A glutamine on a helix of Pseudomonas phosphomannomutase stood out in this binding site, where two aromatic rings and a hydrogen bond from a nanobody converged on it. Every structure here was predicted and every statement about binding inferred from those predictions, with nothing measured.

Target sequence: MNTSKLLVERIGLFPSSGNIHVEVHDSTHVIERIQVLYADNSLDSDASGAGFSMVFADWRFKLQVSDPLSVCLCVESRGDSQFMQVKTAELLANICGTEERP

Starting nanobody: EVQLVESGGGLVQPGRSLTLSCAASGFTVDDNFMTWYRQAPGKQRELVAFIQGESKFYADSVKGRFTISRDNAKNSIYLQMNSLRPEDTALYYCAAIFPPEDSENGHPLYWGQGTQVTVSS

Predicted structure:
Amino acid sequence: MNTSKLLVERIGLFPSSGNIHVEVHDSTHVIERIQVLYADNSLDSDASGAGFSMVFADWRFKLQVSDPLSVCLCVESRGDSQFMQVKTAELLANICGTEERP
Amino acid sequence: EVQLVESGGGLVQPGRSLTLSCAASGFTVDDNFMTWYRQAPGKQRELVAFIQGESKFYADSVKGRFTISRDNAKNSIYLQMNSLRPEDTALYYCAAIFPPEDSENGHPLYWGQGTQVTVSS
């Protein structure tokens, strides 16, 4: 059973990245930095368990700690698959760029 | 045993061109979300371009100058970089996201080692 697809009805109405596992140096730091980086533009945010989710007008994401050295990202958009892909790639850059700051 | 190997970086003068290559092993590039990122010293890593199936994307800073492409026979992706500028100086990374057998465990994200591009007089 694919439990990572929140709104996927096998069609493009709510394109989803699925769950993306990312290795990091400090999962708590990543969670905190991404939350701050995206907070100003969100319509809603909800902390749950070891992470958070944020909702925007045409997309949303969830970022959760898997363990101290990894996080799990899931991104969804409303109807636009490339928009979902762009936001996913941007989030991954920010997640990995935050880890490599001197 | 997934491996991504970037090559083609170097020192070039402004206005010149370079082609970066990313050779993949352990999976086929055709069906995957393949991405180029870059990171300059002291800066955040940023998205440059991606390709998945027939879809391509370019960051605004490189649109019109860079072209991403795929060669399934060589199991590789490329980044053609034209009209290079000093601000394109960075370590360029190839990355791939694979659909897992079981999506509960998430898609693995793999990075290459990077290839350095330096644009200066």
């Amino acid at each position: 059973m694919n439990t990572s697809k929140l709104l996927v009805e096998r069609i493009g109405l709510f394109p989803s990245s699925g769950n993306i596992h990312v290795e990091v140096h400090d999962s708590t730091h990543v969670i905190e930095r991404i939350q701050v980086l995206y907070a100003d533009n969100s319509l809603d945010s909800d902390a749950s368990g070891a992470g958070f989710s944020m909702v925007f007008a045409d997309w949303r994401f969830k970022l959760q700690v898997s363990d101290p050295l990894s996080v799990c990202l899931c991104v969804e958009s409303r109807g636009d698959s490339q928009f979902m892909q762009v936001k996913t790639a941007e989030l991954l850059a920010n997640i990995c760029g935050t880890e490599e700051r001197p | 045993e997934v491996q991504l190997v970037e090559s083609g970086g170097g020192l070039v003068q402004p206005g010149r061109s370079l082609t970066l290559s990313c050779a993949a092993s352990g999976f086929t590039v055709d069906d995957n979300f393949m991405t180029w990122y870059r990171q300059a010293p002291g800066k955040q890593r940023e998205l440059v371009a991606f390709i998945q199936g027939e879809s391509k994307f370019y960051a605004d800073s490189v649109k019109g100058r860079f072209t991403i492409s795929r060669d399934n026979a060589k199991n590789s992706i490329y980044l053609q970089m034209n009209s290079l500028r000093p601000e394109d100086t960075a370590l360029y990374y190839c990355a791939a996201i694979f659909p897992p057998e079981d999506s509960e465990n998430g898609h693995p994200l793999y990075w290459g080692q990077g290839t350095q591009v330096t644009v200066s007089s």

Numbering runs sequentially along each chain rather than by an antibody scheme. The glutamine, target Q85, met nanobody F33, F50 and Q52. The nanobody's framework residues Y37, L47 and W111 covered target A89, A93 and C96, while its CDR3 reached target L92 and the stretch from S17 to V22. Each candidate carried nanobody substitutions made in the parent sequence, meaning the best design up to that point.

## Candidate 1: S103T and L109R

In CDR3, S103 grazed target N19, and L109 rested against target V22 and L92. The candidate with S103T and L109R was predicted to bind far worse and was dropped. No reliable pose emerged, plausibly because a charged arginine suits that hydrophobic patch poorly, although this pair alone could not separate the two effects.

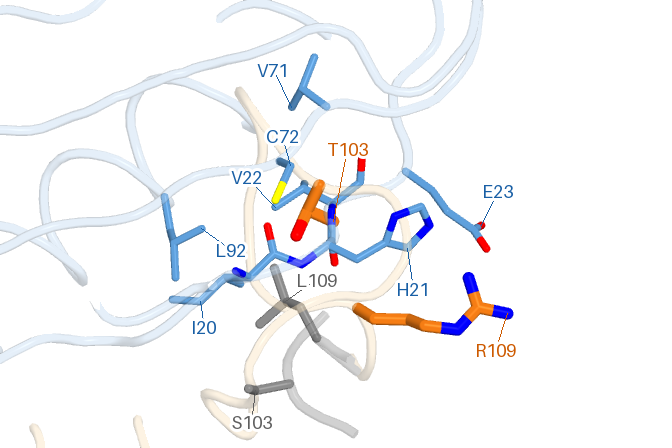
L109R and S103T overlaid on the parent pose near target V22 and L92, with old side chains gray, new ones orange and target residues blue. In every panel, a dashed line is a polar contact in that particular model; the description keeps to bonds found in a majority of the models.

## Candidate 2: N105S

N105S shortened a CDR3 residue that only brushed target H21. It was predicted to destabilize the complex and was not kept. The nanobody could not be placed with confidence, and so light an original contact does not explain the loss.

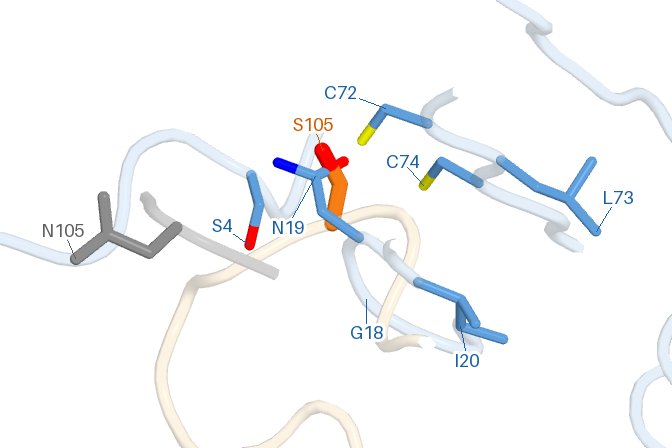
N105S overlaid on the parent pose near target N19, I20 and C72.

## Candidate 3: S103T

S103T came alone this time, adding a methyl group to the serine beside target N19. Predicted binding was worse, with no dependable pose, and the serine stayed. The loss was smaller than in candidate 1, suggesting that L109R had done additional harm there.

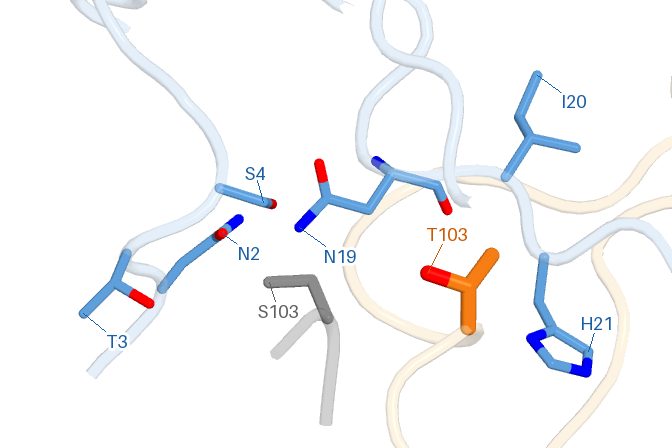
S103T overlaid on the parent pose near target N19, I20 and H21.

## Candidate 4: F57R and D102E

F57R replaced a CDR2 ring lying against target V86, while D102E lengthened a CDR3 residue with no lasting target contact. The pair was predicted to bind worse and was discarded. Its placement was uncertain. Losing nonpolar cover over the valine is a reasonable explanation, but neither substitution was tried alone.

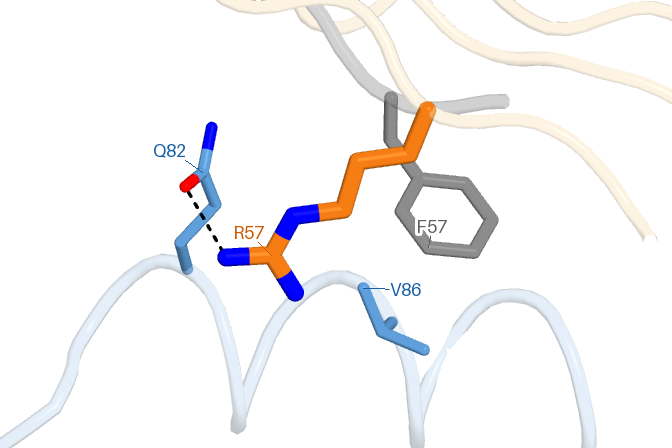
F57R beside target Q82 and V86.

## Candidate 5: F50L

F50 in CDR2 lay across target Q85 and V86. Although F50L preserved hydrophobic character, it was predicted to destabilize the complex, so phenylalanine remained. No clear pose was found. Leucine may be too small to replace a flat ring spanning neighboring helix residues.

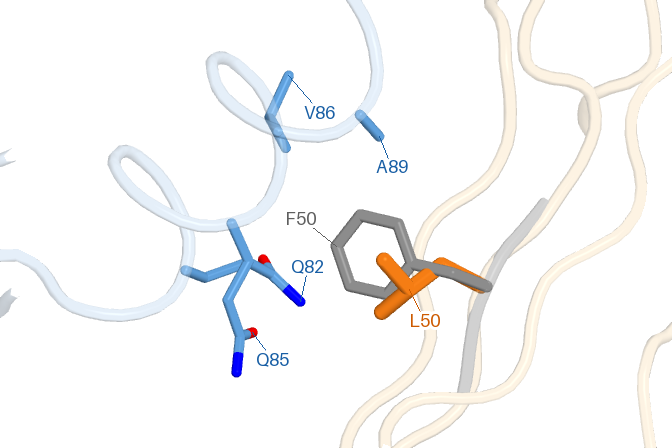
F50L overlaid on the parent pose near target Q82, Q85, V86 and A89.

## Candidate 6: F33S

F33S exchanged the CDR1 ring resting on target Q85 for a small polar side chain. This candidate was predicted to bind worse and was set aside. It had no settled pose, perhaps because serine was too short to reach the helix.

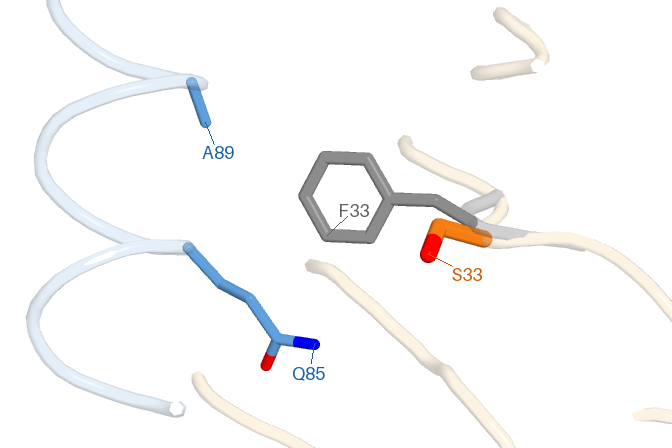
F33S overlaid on the parent pose near target Q85 and A89.

## Candidate 7: D30S and H107K

D30 in CDR1 had no steady partner, whereas H107 in CDR3 hydrogen-bonded to the backbone of target S17 and paired its own backbone with target N19 and H21. Together, D30S and H107K were predicted to destabilize the complex, and neither was retained. Without a trustworthy pose, disturbed backbone pairing was only a possibility, and a cost from D30S could not be excluded.

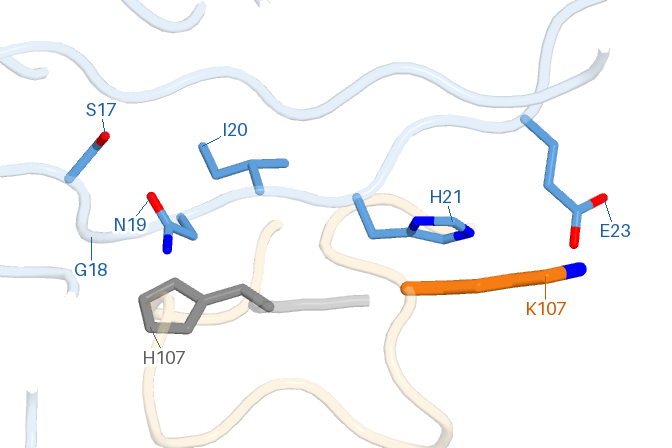
H107K overlaid on the parent pose near target S17, N19, H21 and E23.

## Candidate 8: F33Q

F33Q put a flexible amide in place of the ring against target Q85. The candidate was predicted to bind better and became the parent sequence. Q33 touched target Q85 and A89 only lightly, while framework R45 gained contact with target A93. Glutamine may suit this partly polar surface better than phenylalanine while keeping the reach that serine lacked.

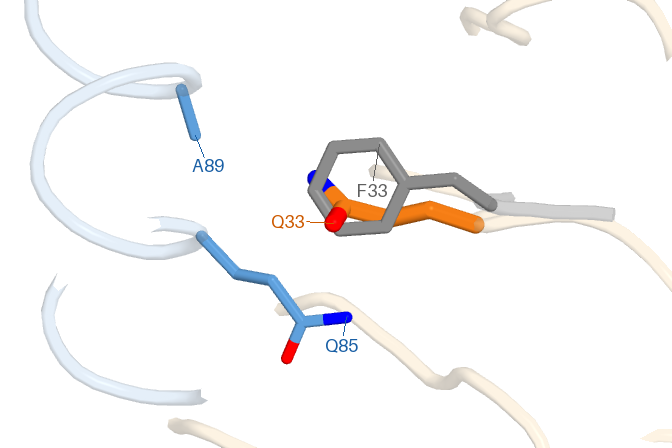
F33Q beside target Q85 and A89.

## Candidate 9: L109G

L109G removed the side chain nestled against target V22 and L92, at a position whose backbone also bonded to that of target H21. A large predicted destabilization followed, and leucine was retained. The nanobody had no convincing placement. As with the arginine variant, the likely cause was lost hydrophobic packing.

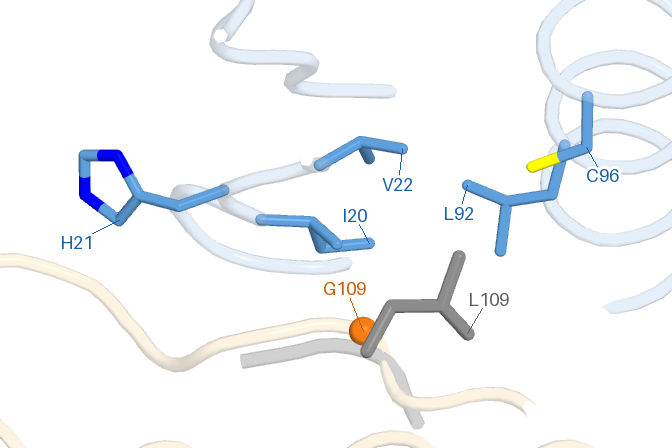
L109G beside target H21, V22 and L92.

## Candidate 10: K56Q and P100D

K56 in CDR2 now only skimmed target Q82, and P100 in CDR3 had no persistent contact. Combining K56Q with P100D was predicted to stabilize the complex, and both entered the parent sequence. Q56 made a backbone hydrogen bond to target Q82, while D100 remained unengaged. Lysine had made such a bond in the starting design, so the gain may reflect loop positioning or reduced positive charge, and neither substitution could claim it alone.

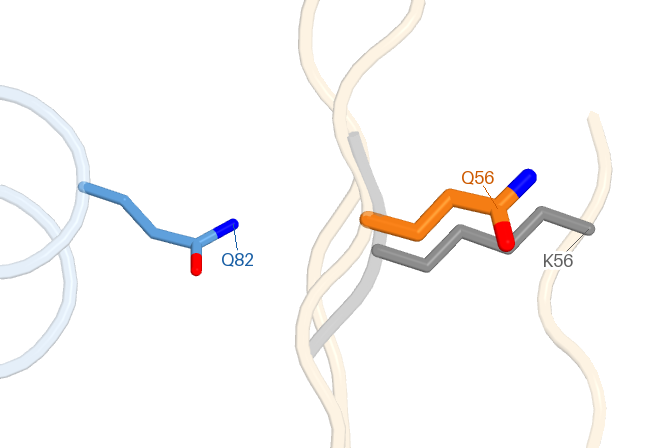
K56Q beside target Q82.

## Candidate 11: S55T and I97R

S55T altered a CDR2 residue at the edge of target Q82, and I97R replaced a CDR3 side chain packed against target I20 and L92. Predicted binding was much worse, so the parent sequence stood. No reliable pose remained. Burying a charge between nonpolar residues is probably costly, though S55T may also have contributed.

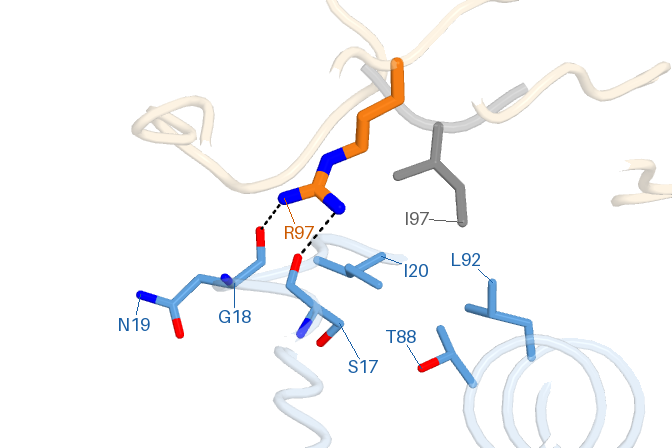
I97R near target I20, T88 and L92.

## Candidate 12: S55R and N105Y

S55R and N105Y enlarged two lightly engaged residues, the first near target Q82 and the second near target N19, H21 and C72. The pair was predicted to destabilize the complex greatly and was rejected. R55 hydrogen-bonded to target S81, but Y105 found no steady partner and the pose shifted. Nanobody R45, F57 and L109 lost their packing against target A93, Q82 and V22, respectively, which probably outweighed the new bond.

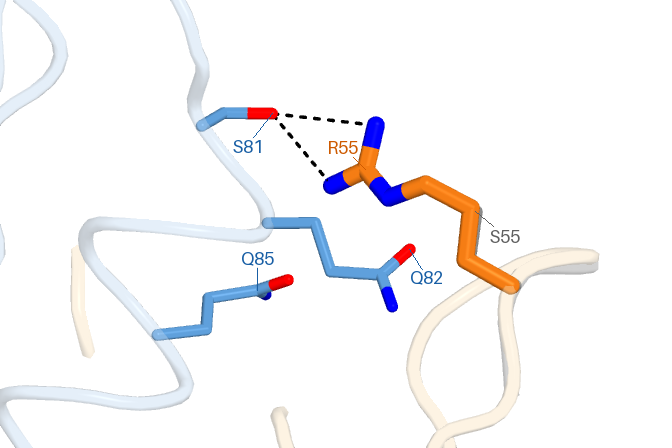
S55R beside target S81, Q82 and Q85.

## Candidate 13: Q33R

Q33, in glancing contact with target Q85, became longer and positively charged through Q33R. This candidate was predicted to bind far worse, and glutamine stayed. No pose could be trusted. With serine apparently too short and arginine perhaps too long or too charged, the position seemed to favor a neutral, medium-length side chain.

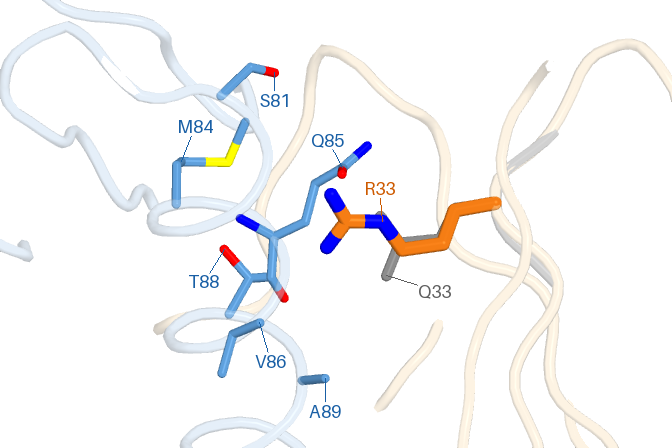
Q33R overlaid on the parent pose near target Q85, T88 and A89.

## Candidate 14: P108G

P108G swapped a rigid CDR3 proline, which scarcely touched target H21, for glycine. The result was predicted to bind far better and became the parent sequence. G108 kept the same faint contact, and nanobody I97 lost its packing against target I20, so contacts do not explain the gain. Glycine's backbone freedom may have eased strain between its neighbors H107 and L109.

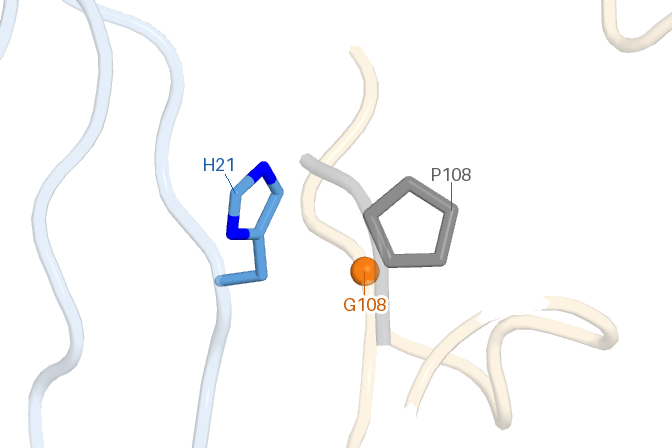
P108G beside target H21.

## Candidate 15: P99Y

P99Y replaced another CDR3 proline, this one without a regular target contact. Predicted binding was essentially unchanged, and the substitution was not adopted. The pose shifted and nanobody N105 settled against target H21, but Y99 found no stable partner, so its ring apparently added little.

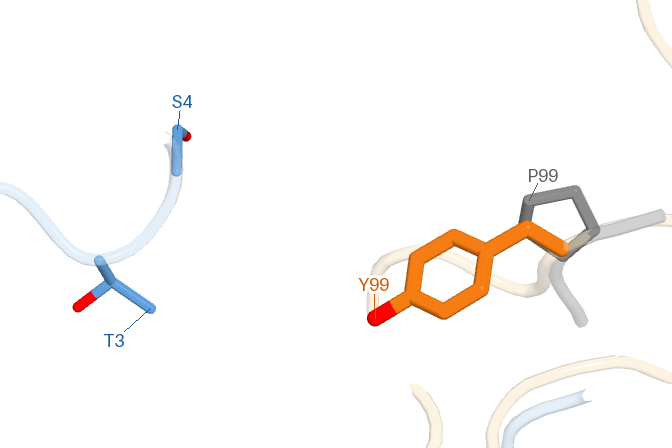
P99Y with target T3 and S4.

## Candidate 16: H107K

H107K was now made alone, where histidine leaned on target I20 and shared backbone hydrogen bonds with target N19 and H21. The complex was predicted to be about as stable as before, and histidine was kept. K107 instead packed against target E23 and formed a salt bridge with it. Nanobody I97 regained target I20, and nanobody D100 took up backbone pairing with target N19, so gains and losses may have balanced.

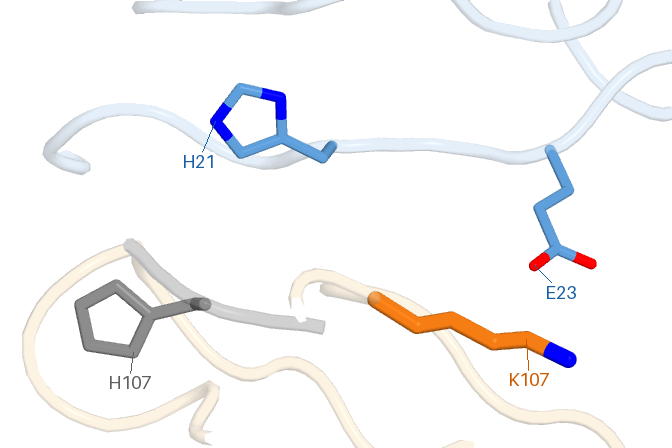
H107K near target H21 and E23, with the parent overlaid on the new pose.

## Candidate 17: F57L

F57L substituted a smaller hydrophobic group for the ring covering target Q82 and V86. It was predicted to bind much worse and went no further. L57 still touched both residues, but nanobody Q33 lost a hydrogen bond it had by then formed with target Q85, and nanobody F50 lost contact with target Q82. The ring may therefore help seat the surrounding interface, which would also fit candidate 4.

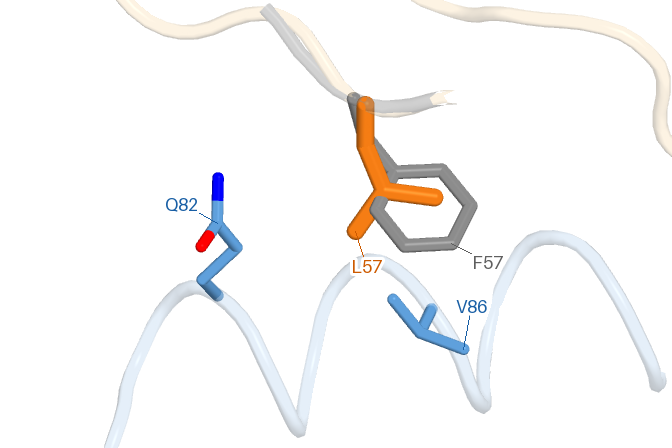
F57L beside target Q82 and V86.

## Candidate 18: P99Y and G106V

P99Y, at the unengaged proline, was paired with G106V, at a CDR3 glycine that grazed target N19. The candidate was predicted to bind about equally well, leaving the parent sequence in place. Y99 now lay against target S17, I20, M84, Q85 and T88, V106 brushed target H21, and nanobody H107 hydrogen-bonded to target E23. The added contacts brought no clear benefit, possibly because rearranging the loop carried its own cost.

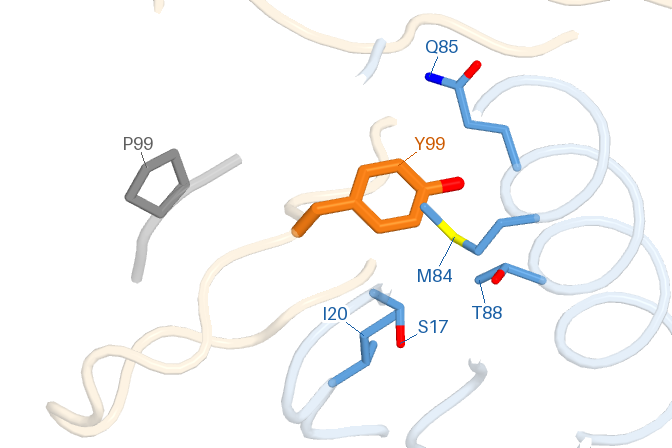
P99Y near target S17, I20, M84, Q85 and T88, with the parent overlaid on the new pose.

## What the predictions favored

The best design overall was candidate 14, which carried F33Q, K56Q, P100D and P108G. It was predicted to bind far better than the starting nanobody, with a confidently modelled interface.

Final sequence: EVQLVESGGGLVQPGRSLTLSCAASGFTVDDNQMTWYRQAPGKQRELVAFIQGESQFYADSVKGRFTISRDNAKNSIYLQMNSLRPEDTALYYCAAIFPDEDSENGHGLYWGQGTQVTVSS

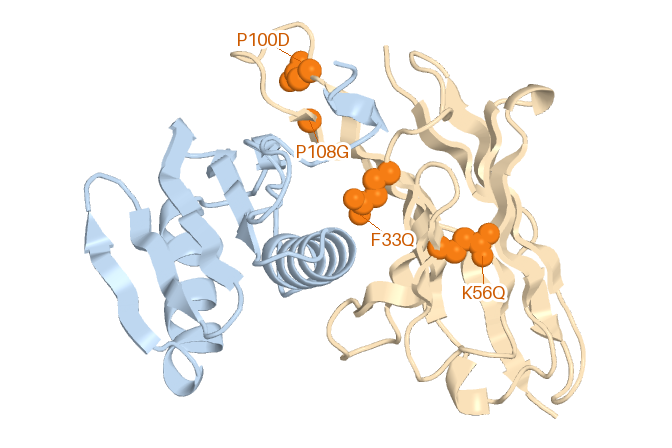
The whole final complex, with the target pale blue, the nanobody pale orange and side chains that differ from the start as orange spheres.

Along the target helix, the predictions favored aromatic rings at nanobody positions 50 and 57 over target Q82 and V86, with neutral amides at nanobody positions 33 and 52 hydrogen-bonding to target Q85. The framework extended this surface, with Y37, Q39, R45, L47 and W111 meeting the target between A89 and G97, although these residues and Q52 were never varied.

In CDR3, the favored arrangement kept hydrophobic I97 and L109 against target L92, with L109 also covering target V22. It paired the backbone of H107 with target N19 and H21, and preferred glycine to proline at nanobody position 108. Lysine was tolerated at position 107 in that setting.

The predictions argued against placing charge in the hydrophobic patch, stripping away the L109 side chain, shrinking either CDR2 ring to leucine, or using serine or arginine at nanobody position 33. Even the lightly engaged S103 and N105 of CDR3 fared best unchanged, and extra contacts alone did not ensure better predicted binding.